# Fitting an antibody to a HicB antitoxin

This site on a Terrabacteria group HicB family antitoxin, from a type II toxin-antitoxin system, mixes hydrophobic side chains with charged loops and exposed backbone. A binder must cover the nonpolar surface while replacing the hydrogen bonds that buried polar groups would otherwise make with water. Every structure here is modeled, and every binding outcome is predicted from those models rather than measured.

Target: MNDVRYAMLIQWSDEDQAYIVRLPDWERADRVLGPVTHGDTYEEALQHGLEALDALIASARKHQETLPEPQVFATA

Starting antibody Fv: VH: QVQLQESGPGLVKPSETLSLTCAVSGYKYISLYWFGWIRQPPGKGLEWIGSIDYSGTTYYNPSLKSRVTISVDTSKNQFSLKLSSVTAADTAVYYCAGLDGFLKALANWGQGTLVTVSS VL: QSVLTQPPSVSAAPGQKVTISCSGSSSNIGGHYVSWYQQLPGTAPKLLIYDLDLRPSGIPDRFSGSKSGTSATLGITGLQTGDEADYYCGTIDSNRRYVFGGGTKLEIK

The predicted pose of the binder on its target:
Amino acid sequence: MNDVRYAMLIQWSDEDQAYIVRLPDWERADRVLGPVTHGDTYEEALQHGLEALDALIASARKHQETLPEPQVFATA
Amino acid sequence: QVQLQESGPGLVKPSETLSLTCAVSGYKYISLYWFGWIRQPPGKGLEWIGSIDYSGTTYYNPSLKSRVTISVDTSKNQFSLKLSSVTAADTAVYYCAGLDGFLKALANWGQGTLVTVSS
Amino acid sequence: QSVLTQPPSVSAAPGQKVTISCSGSSSNIGGHYVSWYQQLPGTAPKLLIYDLDLRPSGIPDRFSGSKSGTSATLGITGLQTGDEADYYCGTIDSNRRYVFGGGTKLEIK
Repeated sequence: MNDVRYAMLIQWSDEDQAYIVRLPDWERADRVLGPVTHGDTYEEALQHGLEALDALIASARKHQETLPEPQVFATA
Repeated sequence: QVQLQESGPGLVKPSETLSLTCAVSGYKYISLYWFGWIRQPPGKGLEWIGSIDYSGTTYYNPSLKSRVTISVDTSKNQFSLKLSSVTAADTAVYYCAGLDGFLKALANWGQGTLVTVSS
Repeated sequence: QSVLTQPPSVSAAPGQKVTISCSGSSSNIGGHYVSWYQQLPGTAPKLLIYDLDLRPSGIPDRFSGSKSGTSATLGITGLQTGDEADYYCGTIDSNRRYVFGGGTKLEIK
């Protein structure tokens, strides 16, 4: 499938009683304003996060826009 | 179903503070949303006043920033607008609305409440 | 003065097609997708188009959106008398502030 290297952050929310998913590279590029999806388990949150990412990439390609630059892990 | 409802006094005297509350219900994952205040003077267009995310970070229209405060009460799922030092130019229908952070769009709107500034 | 510029009014006959333009800048439309809102007389606005060209459930496909550079366009085909309303474009800007166009009154003659 697509070989993309975007970060995904999965955190528990006491308010929503669910794991909340953020895509930091897409937030930094102003392509989303905050959390994009959720899940009841880590696995569900990951799957929903991947689906959200696929939708964002598809939309960017449909509109002939460049994809955000991923911020990859770096040693200090 | 997602619902937003504005409440507050319909009449405010000049130089006083306009104060409105938006009650939010029906959101399952409220952390995914920002909430905004928009106003519309009679017969005129929409003007965005400001937005607040559920954690309390705010963004304001620069033309109003010195007079506006938006806050959240997470225990009541309520958002507030305070607009100080009002004049007749602040007479408008005031809406609250939910901004979907993924869609970047004002997906849900309250019915609006008219606030008249008059002696 | 609205941040985004729209024509004040447009008119067309039932069954015809109309477009409504929305002009902005690189800090708003140029870098972000546009949403469109319909406001029927005496009602709150409702979301009509988001993410440039997508429709919420219940919005018929005769409503369409597009963008070119720093301008966006709402298209409405098969005009019906119930489409008579004010139409607003809106977008988030580079400082996470929301901006609207001045609105366009659609008149069906």

Numbering runs sequentially along each chain. Antibody residues are labeled heavy-chain or light-chain, and unlabeled residues belong to the target. Each mutant is built on and compared with the template, the best design so far.

## The CDR-H3 and CDR-L1 loops

Grafting heavy-chain F102S and light-chain Y33H onto the template leaves its predicted grip about the same. Heavy-chain Phe102 lies against the target's hydrophobic patch of Val32, Val36, Ala52 and Leu56, where serine finds no lasting contact. Light-chain His33 keeps the hydrogen bond to Glu65 but loses His63. New hydrogen bonds from the light chain to Asp30 and the Leu33 backbone may compensate, or phenylalanine may contribute less than its contacts suggest.

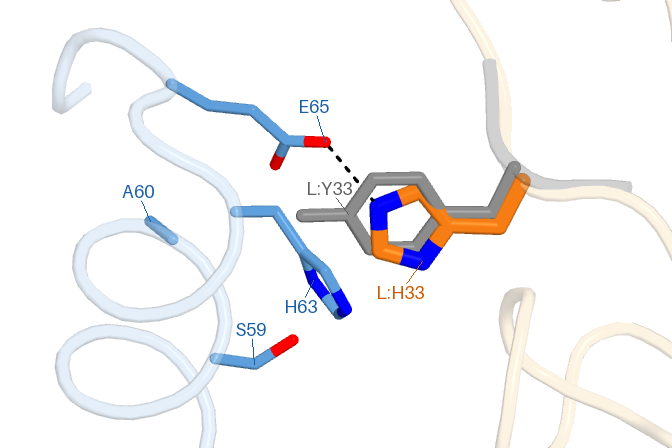
Light-chain Y33H, with the old side chain in gray, the new in orange, and target Ser59, Ala60, His63 and Glu65 in blue. Only one of the repeated predictions is pictured each time, with dashes for its possible hydrogen bonds; the text counts only contacts that most of the models share.

Predicted binding after heavy-chain F102E and light-chain H32R is on par with the template's. Glutamate also abandons the patch, and heavy-chain Gly101 loses its backbone hydrogen bond to Leu33. Light-chain His32 only grazes Asp30, whereas arginine forms a salt bridge with Glu65, possibly offsetting those losses despite the nearby positive charge of Arg31.

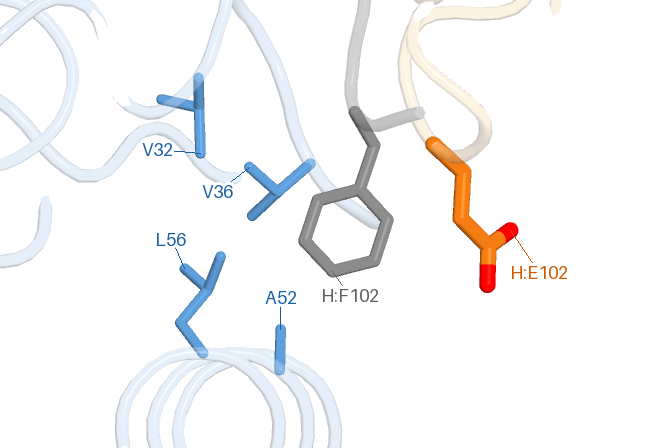
Heavy-chain F102E beside target Val32, Val36, Ala52 and Leu56.

## Around the target's acidic loops

The mutant with heavy-chain Y29L, I30Y and S31F is a weaker predicted binder than the template. Originally, heavy-chain Tyr29 rests on Asp16, Ala18 and His38, while heavy-chain Ile30 and Ser31 hydrogen-bond to Asp16. Trading a hydroxyl for a phenyl ring beside a carboxylate is plausibly costly, but the mutant cannot be placed reliably, so its contacts are unknown.

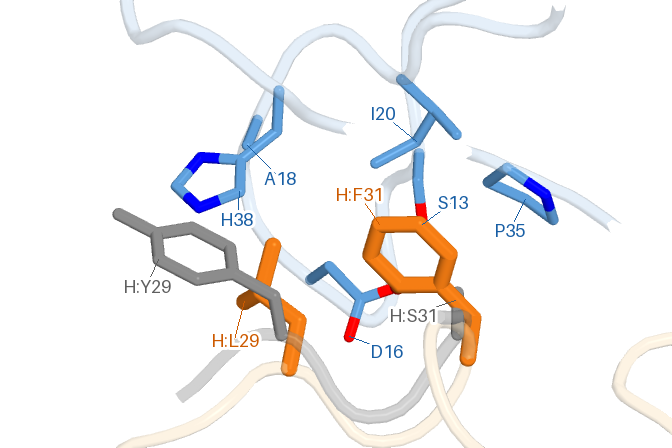
Heavy-chain Y29L and S31F near target Asp16, Ala18, Ile20 and His38.

Once light-chain H32Y is introduced, the modeled interaction stays about as strong. Tyrosine leans on Asp30 and hydrogen-bonds to it, where histidine hardly reaches, while heavy-chain Lys104 loses contact with Arg31. The new bond may do little more than replace one to water.

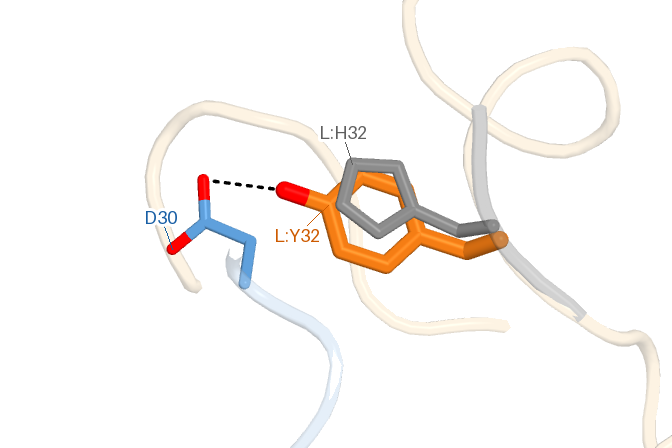
Light-chain H32Y beside target Asp30.

Combining heavy-chain Y29R, L99F and G101M weakens predicted binding. The aromatic ring against Ala18 and His38 is removed, and bulk is added where heavy-chain Leu99 touches Leu33 and heavy-chain Gly101 pairs with its backbone. Crowding is possible, but without a trustworthy model of this complex the cause stays open. The starting design remains the template.

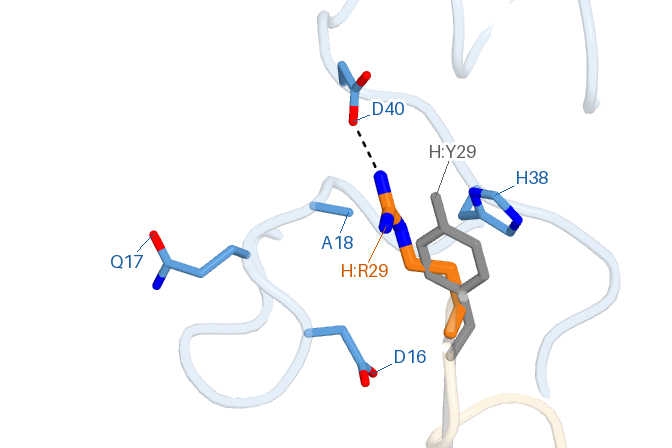
Heavy-chain Y29R near target Asp16, Ala18, His38 and Asp40.

## The hydrophobic patch and the interface rim

Grafting heavy-chain Y54H and F102M and light-chain R96K onto the template improves its predicted grip. Methionine keeps Val36, Ala52 and Leu56 while giving up Val32, and its flexible chain may fit there better than a rigid ring. Heavy-chain His54 exchanges tyrosine's contacts with Glu15 for a hydrogen bond to Arg22 and packing against Pro35. Light-chain Lys96 preserves the Asp30 salt bridge. No substitution can be credited alone, and all three enter the template.

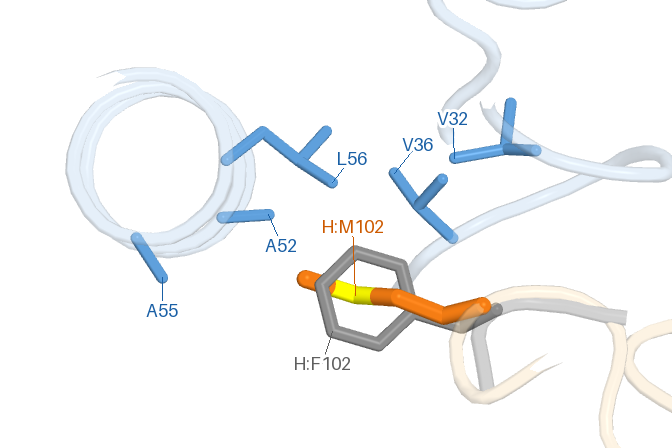
Heavy-chain F102M among target Val32, Val36, Ala52, Ala55 and Leu56.

Computed binding after light-chain G31N roughly matches the template's. Neither glycine nor asparagine makes steady contact with the target, which probably explains the indifference.

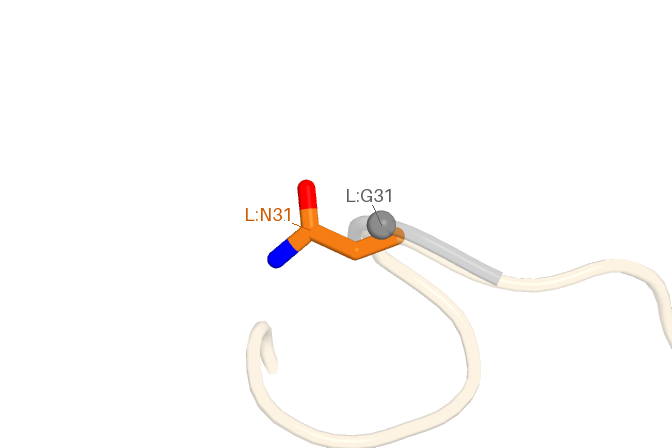
Light-chain G31N, with no target residue close enough to draw.

## Along the target's Leu33 loop

With heavy-chain W34R and H54W, the antibody is predicted to bind comparably to the template. Arginine swaps tryptophan's packing against Leu33 for a hydrogen bond to its backbone. Heavy-chain Trp54 loses Arg22 and Pro35 and merely brushes Glu15. Fresh contacts elsewhere with Ile20 and Arg31 may balance this, and neither substitution is kept.

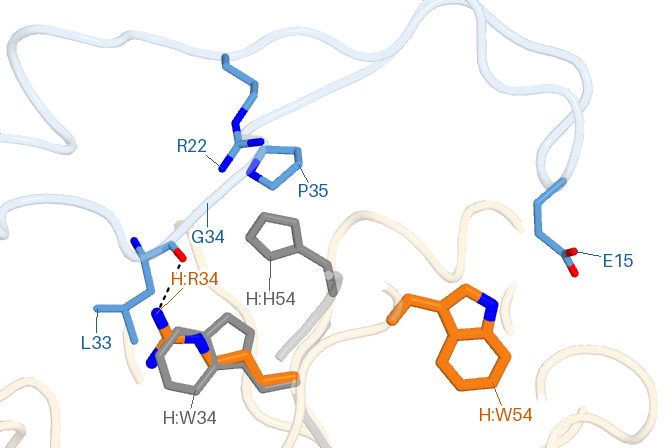
Heavy-chain H54W and W34R near target Glu15, Arg22, Leu33 and Pro35.

Once heavy-chain G101A is introduced, the predicted interaction strengthens. The backbone hydrogen bond with Leu33 survives, and alanine now nestles against Leu33 and Gly34. Heavy-chain Trp34 also gains a hydrogen bond to the Leu33 backbone. This substitution stands alone, so it earns the credit: its methyl probably fills a small gap and may stiffen the loop. Alanine joins the template.

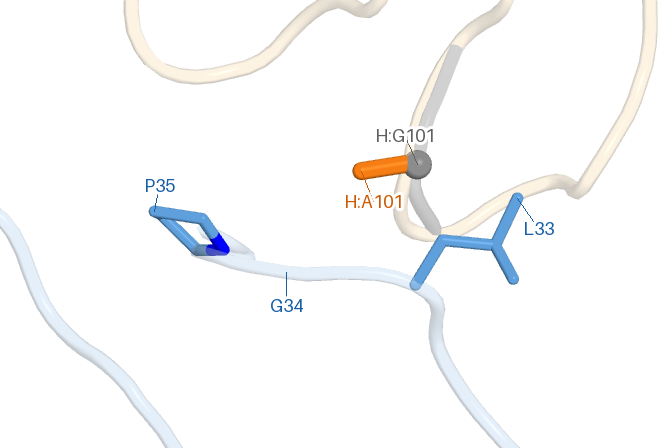
Heavy-chain G101A beside target Leu33, Gly34 and Pro35.

Pairing heavy-chain M102V and K104W greatly weakens predicted binding. The shorter valine reaches Val36 but not Ala52 or Leu56. Tryptophan spreads from Asp30 to Leu33, bonding to the backbone of Arg31 instead of Asp30, while light-chain Tyr33 loses its hydrogen bonds to His63 and Glu65. Wider coverage of the loop apparently cannot repay these losses.

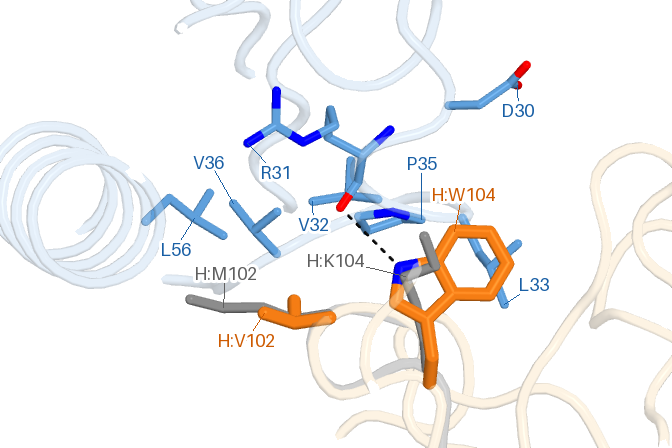
Heavy-chain K104W and M102V with target Asp30 through Leu33, Val36 and Leu56.

Grafting heavy-chain K104L and L106F onto the template tightens its modeled grip. Leucine gives up lysine's hydrogen bond to the Asp30 backbone and touches Val32 as well as Leu33, plausibly covering them without the cost of desolvating a charge. Neither residue at heavy-chain position 106 steadily touches the target, so any contribution there is likely indirect. Elsewhere, light-chain Lys67 gains a salt bridge to Glu65, light-chain Tyr33 settles against Ser59, and heavy-chain His54 switches to Glu15. Both substitutions are carried forward.

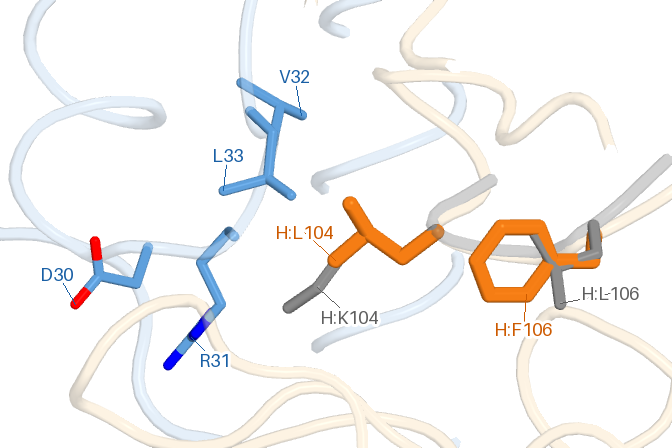
Heavy-chain K104L and L106F with target Asp30, Arg31, Val32 and Leu33.

## Across the target's helix and neighboring strand

Predicted binding after heavy-chain M102D and light-chain D51H and I92V is worse than the template's. Aspartate retains only Val36 and brings charge to a nonpolar surface, a likely penalty. Light-chain His51 loses the hydrogen bond to Ser59 and just skims His63, while light-chain Val92 still contacts Leu33.

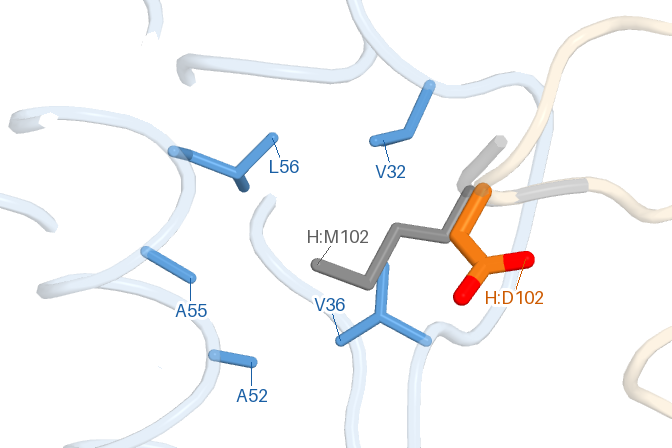
Heavy-chain M102D near target Val36, Ala52 and Leu56.

The mutant with heavy-chain L32V and L104R and light-chain L52P is a far weaker predicted binder. Valine keeps Pro35 and Thr37 but loses Val36, arginine leaves Val32 for Arg31, and proline nearly loses leucine's contact with His63. Each removes some leucine packing, and proline may also distort its loop, but their shares cannot be separated.

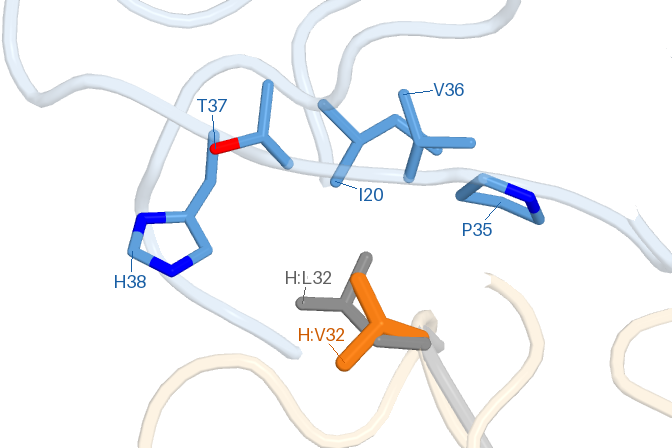
Heavy-chain L32V beside target Pro35, Val36 and Thr37.

Once heavy-chain M102W and light-chain Y33W are introduced, the computed interaction weakens sharply. Heavy-chain Trp102 keeps methionine's partners and adds Ala55, so its contacts alone do not explain the drop, although its bulk may strain the fit. Light-chain Trp33 bonds to Glu65 but forfeits tyrosine's hydrogen bonds to Ser59 and the Ala60 backbone, along with packing against His63.

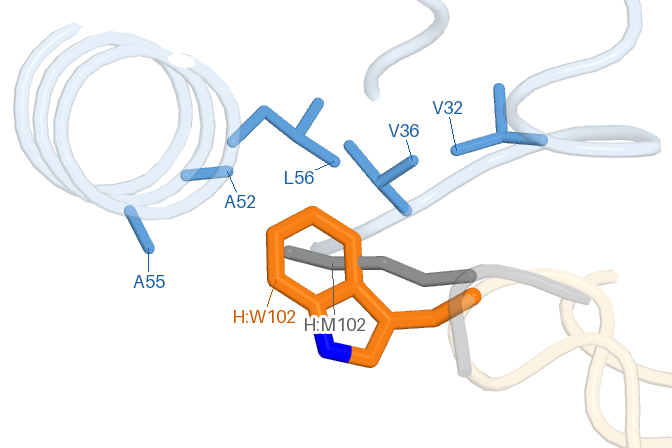
Heavy-chain M102W among target Val36, Ala52, Ala55 and Leu56.

## Side chains facing Asp16 and Leu33

Heavy-chain S31L greatly weakens predicted binding. Serine hydrogen-bonds to Asp16 through both backbone and side chain, and touches Ile20. Leucine simply lies against Asp16, probably shielding the carboxylate from water without supplying a donor. This isolated substitution also suggests a reason for the earlier decline involving heavy-chain S31F.

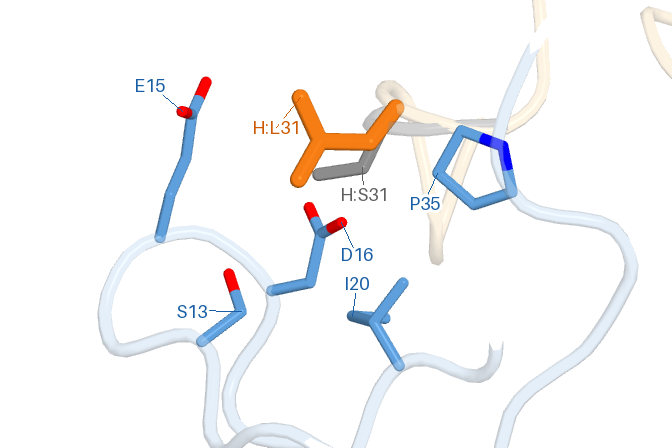
Heavy-chain S31L near target Glu15, Asp16 and Ile20.

Grafting heavy-chain A101S and light-chain D51Y and S94L onto the template leaves its expected grip essentially unchanged. Serine reproduces alanine's contacts with Leu33 and Gly34. Tyrosine trades the Ser59 hydrogen bond for packing against Leu56 and Ser59, perhaps an even exchange, and light-chain position 94 scarcely meets Asp30 either way. The template is retained.

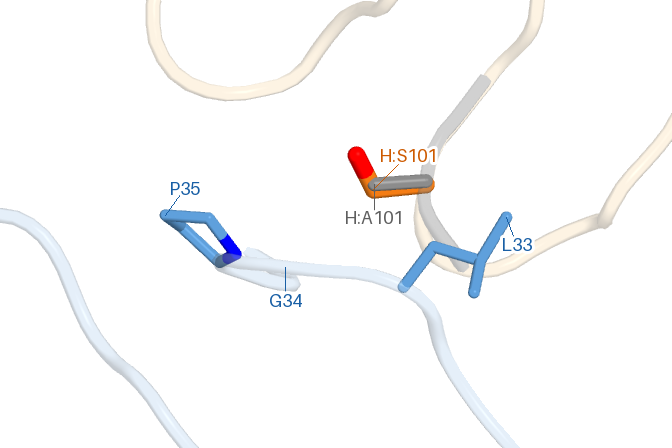
Heavy-chain A101S beside target Leu33, Gly34 and Pro35.

## The whole interface

The best design carries heavy-chain Y54H, G101A, F102M, K104L and L106F with light-chain R96K. It is predicted to bind far better than the start, with moderate confidence in the modeled interface.

Its sequence: VH: QVQLQESGPGLVKPSETLSLTCAVSGYKYISLYWFGWIRQPPGKGLEWIGSIDHSGTTYYNPSLKSRVTISVDTSKNQFSLKLSSVTAADTAVYYCAGLDAMLLAFANWGQGTLVTVSS VL: QSVLTQPPSVSAAPGQKVTISCSGSSSNIGGHYVSWYQQLPGTAPKLLIYDLDLRPSGIPDRFSGSKSGTSATLGITGLQTGDEADYYCGTIDSNKRYVFGGGTKLEIK

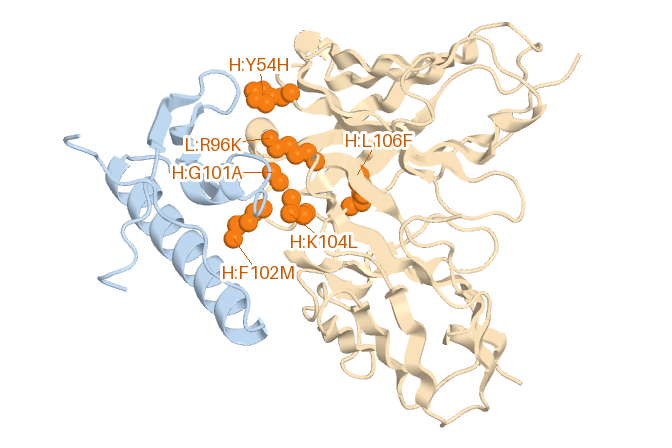
The final complex, with the target pale blue, the antibody pale orange, and side chains that differ from the start as orange spheres.

The predictions favor closely fitted nonpolar side chains surrounded by polar partners. The clearest evidence supports serine at heavy-chain position 31, hydrogen-bonding to Asp16, and a small side chain such as alanine at heavy-chain position 101, against Leu33 and Gly34. Combined substitutions suggest flexible heavy-chain Met102 on Val36, Ala52 and Leu56, flanked by heavy-chain Leu32 and Leu104, with light-chain Tyr33 hydrogen-bonding to the helix. At the rim, light-chain Asp53, Lys67 and Lys96 complement Lys62, Glu65 and Asp30, respectively.

The predictions disfavor hydrophobic bulk in place of the serine facing Asp16. More tentatively, they disfavor a large residue at heavy-chain position 101, tryptophan or arginine at heavy-chain position 104, and short, charged or oversized replacements for heavy-chain Met102.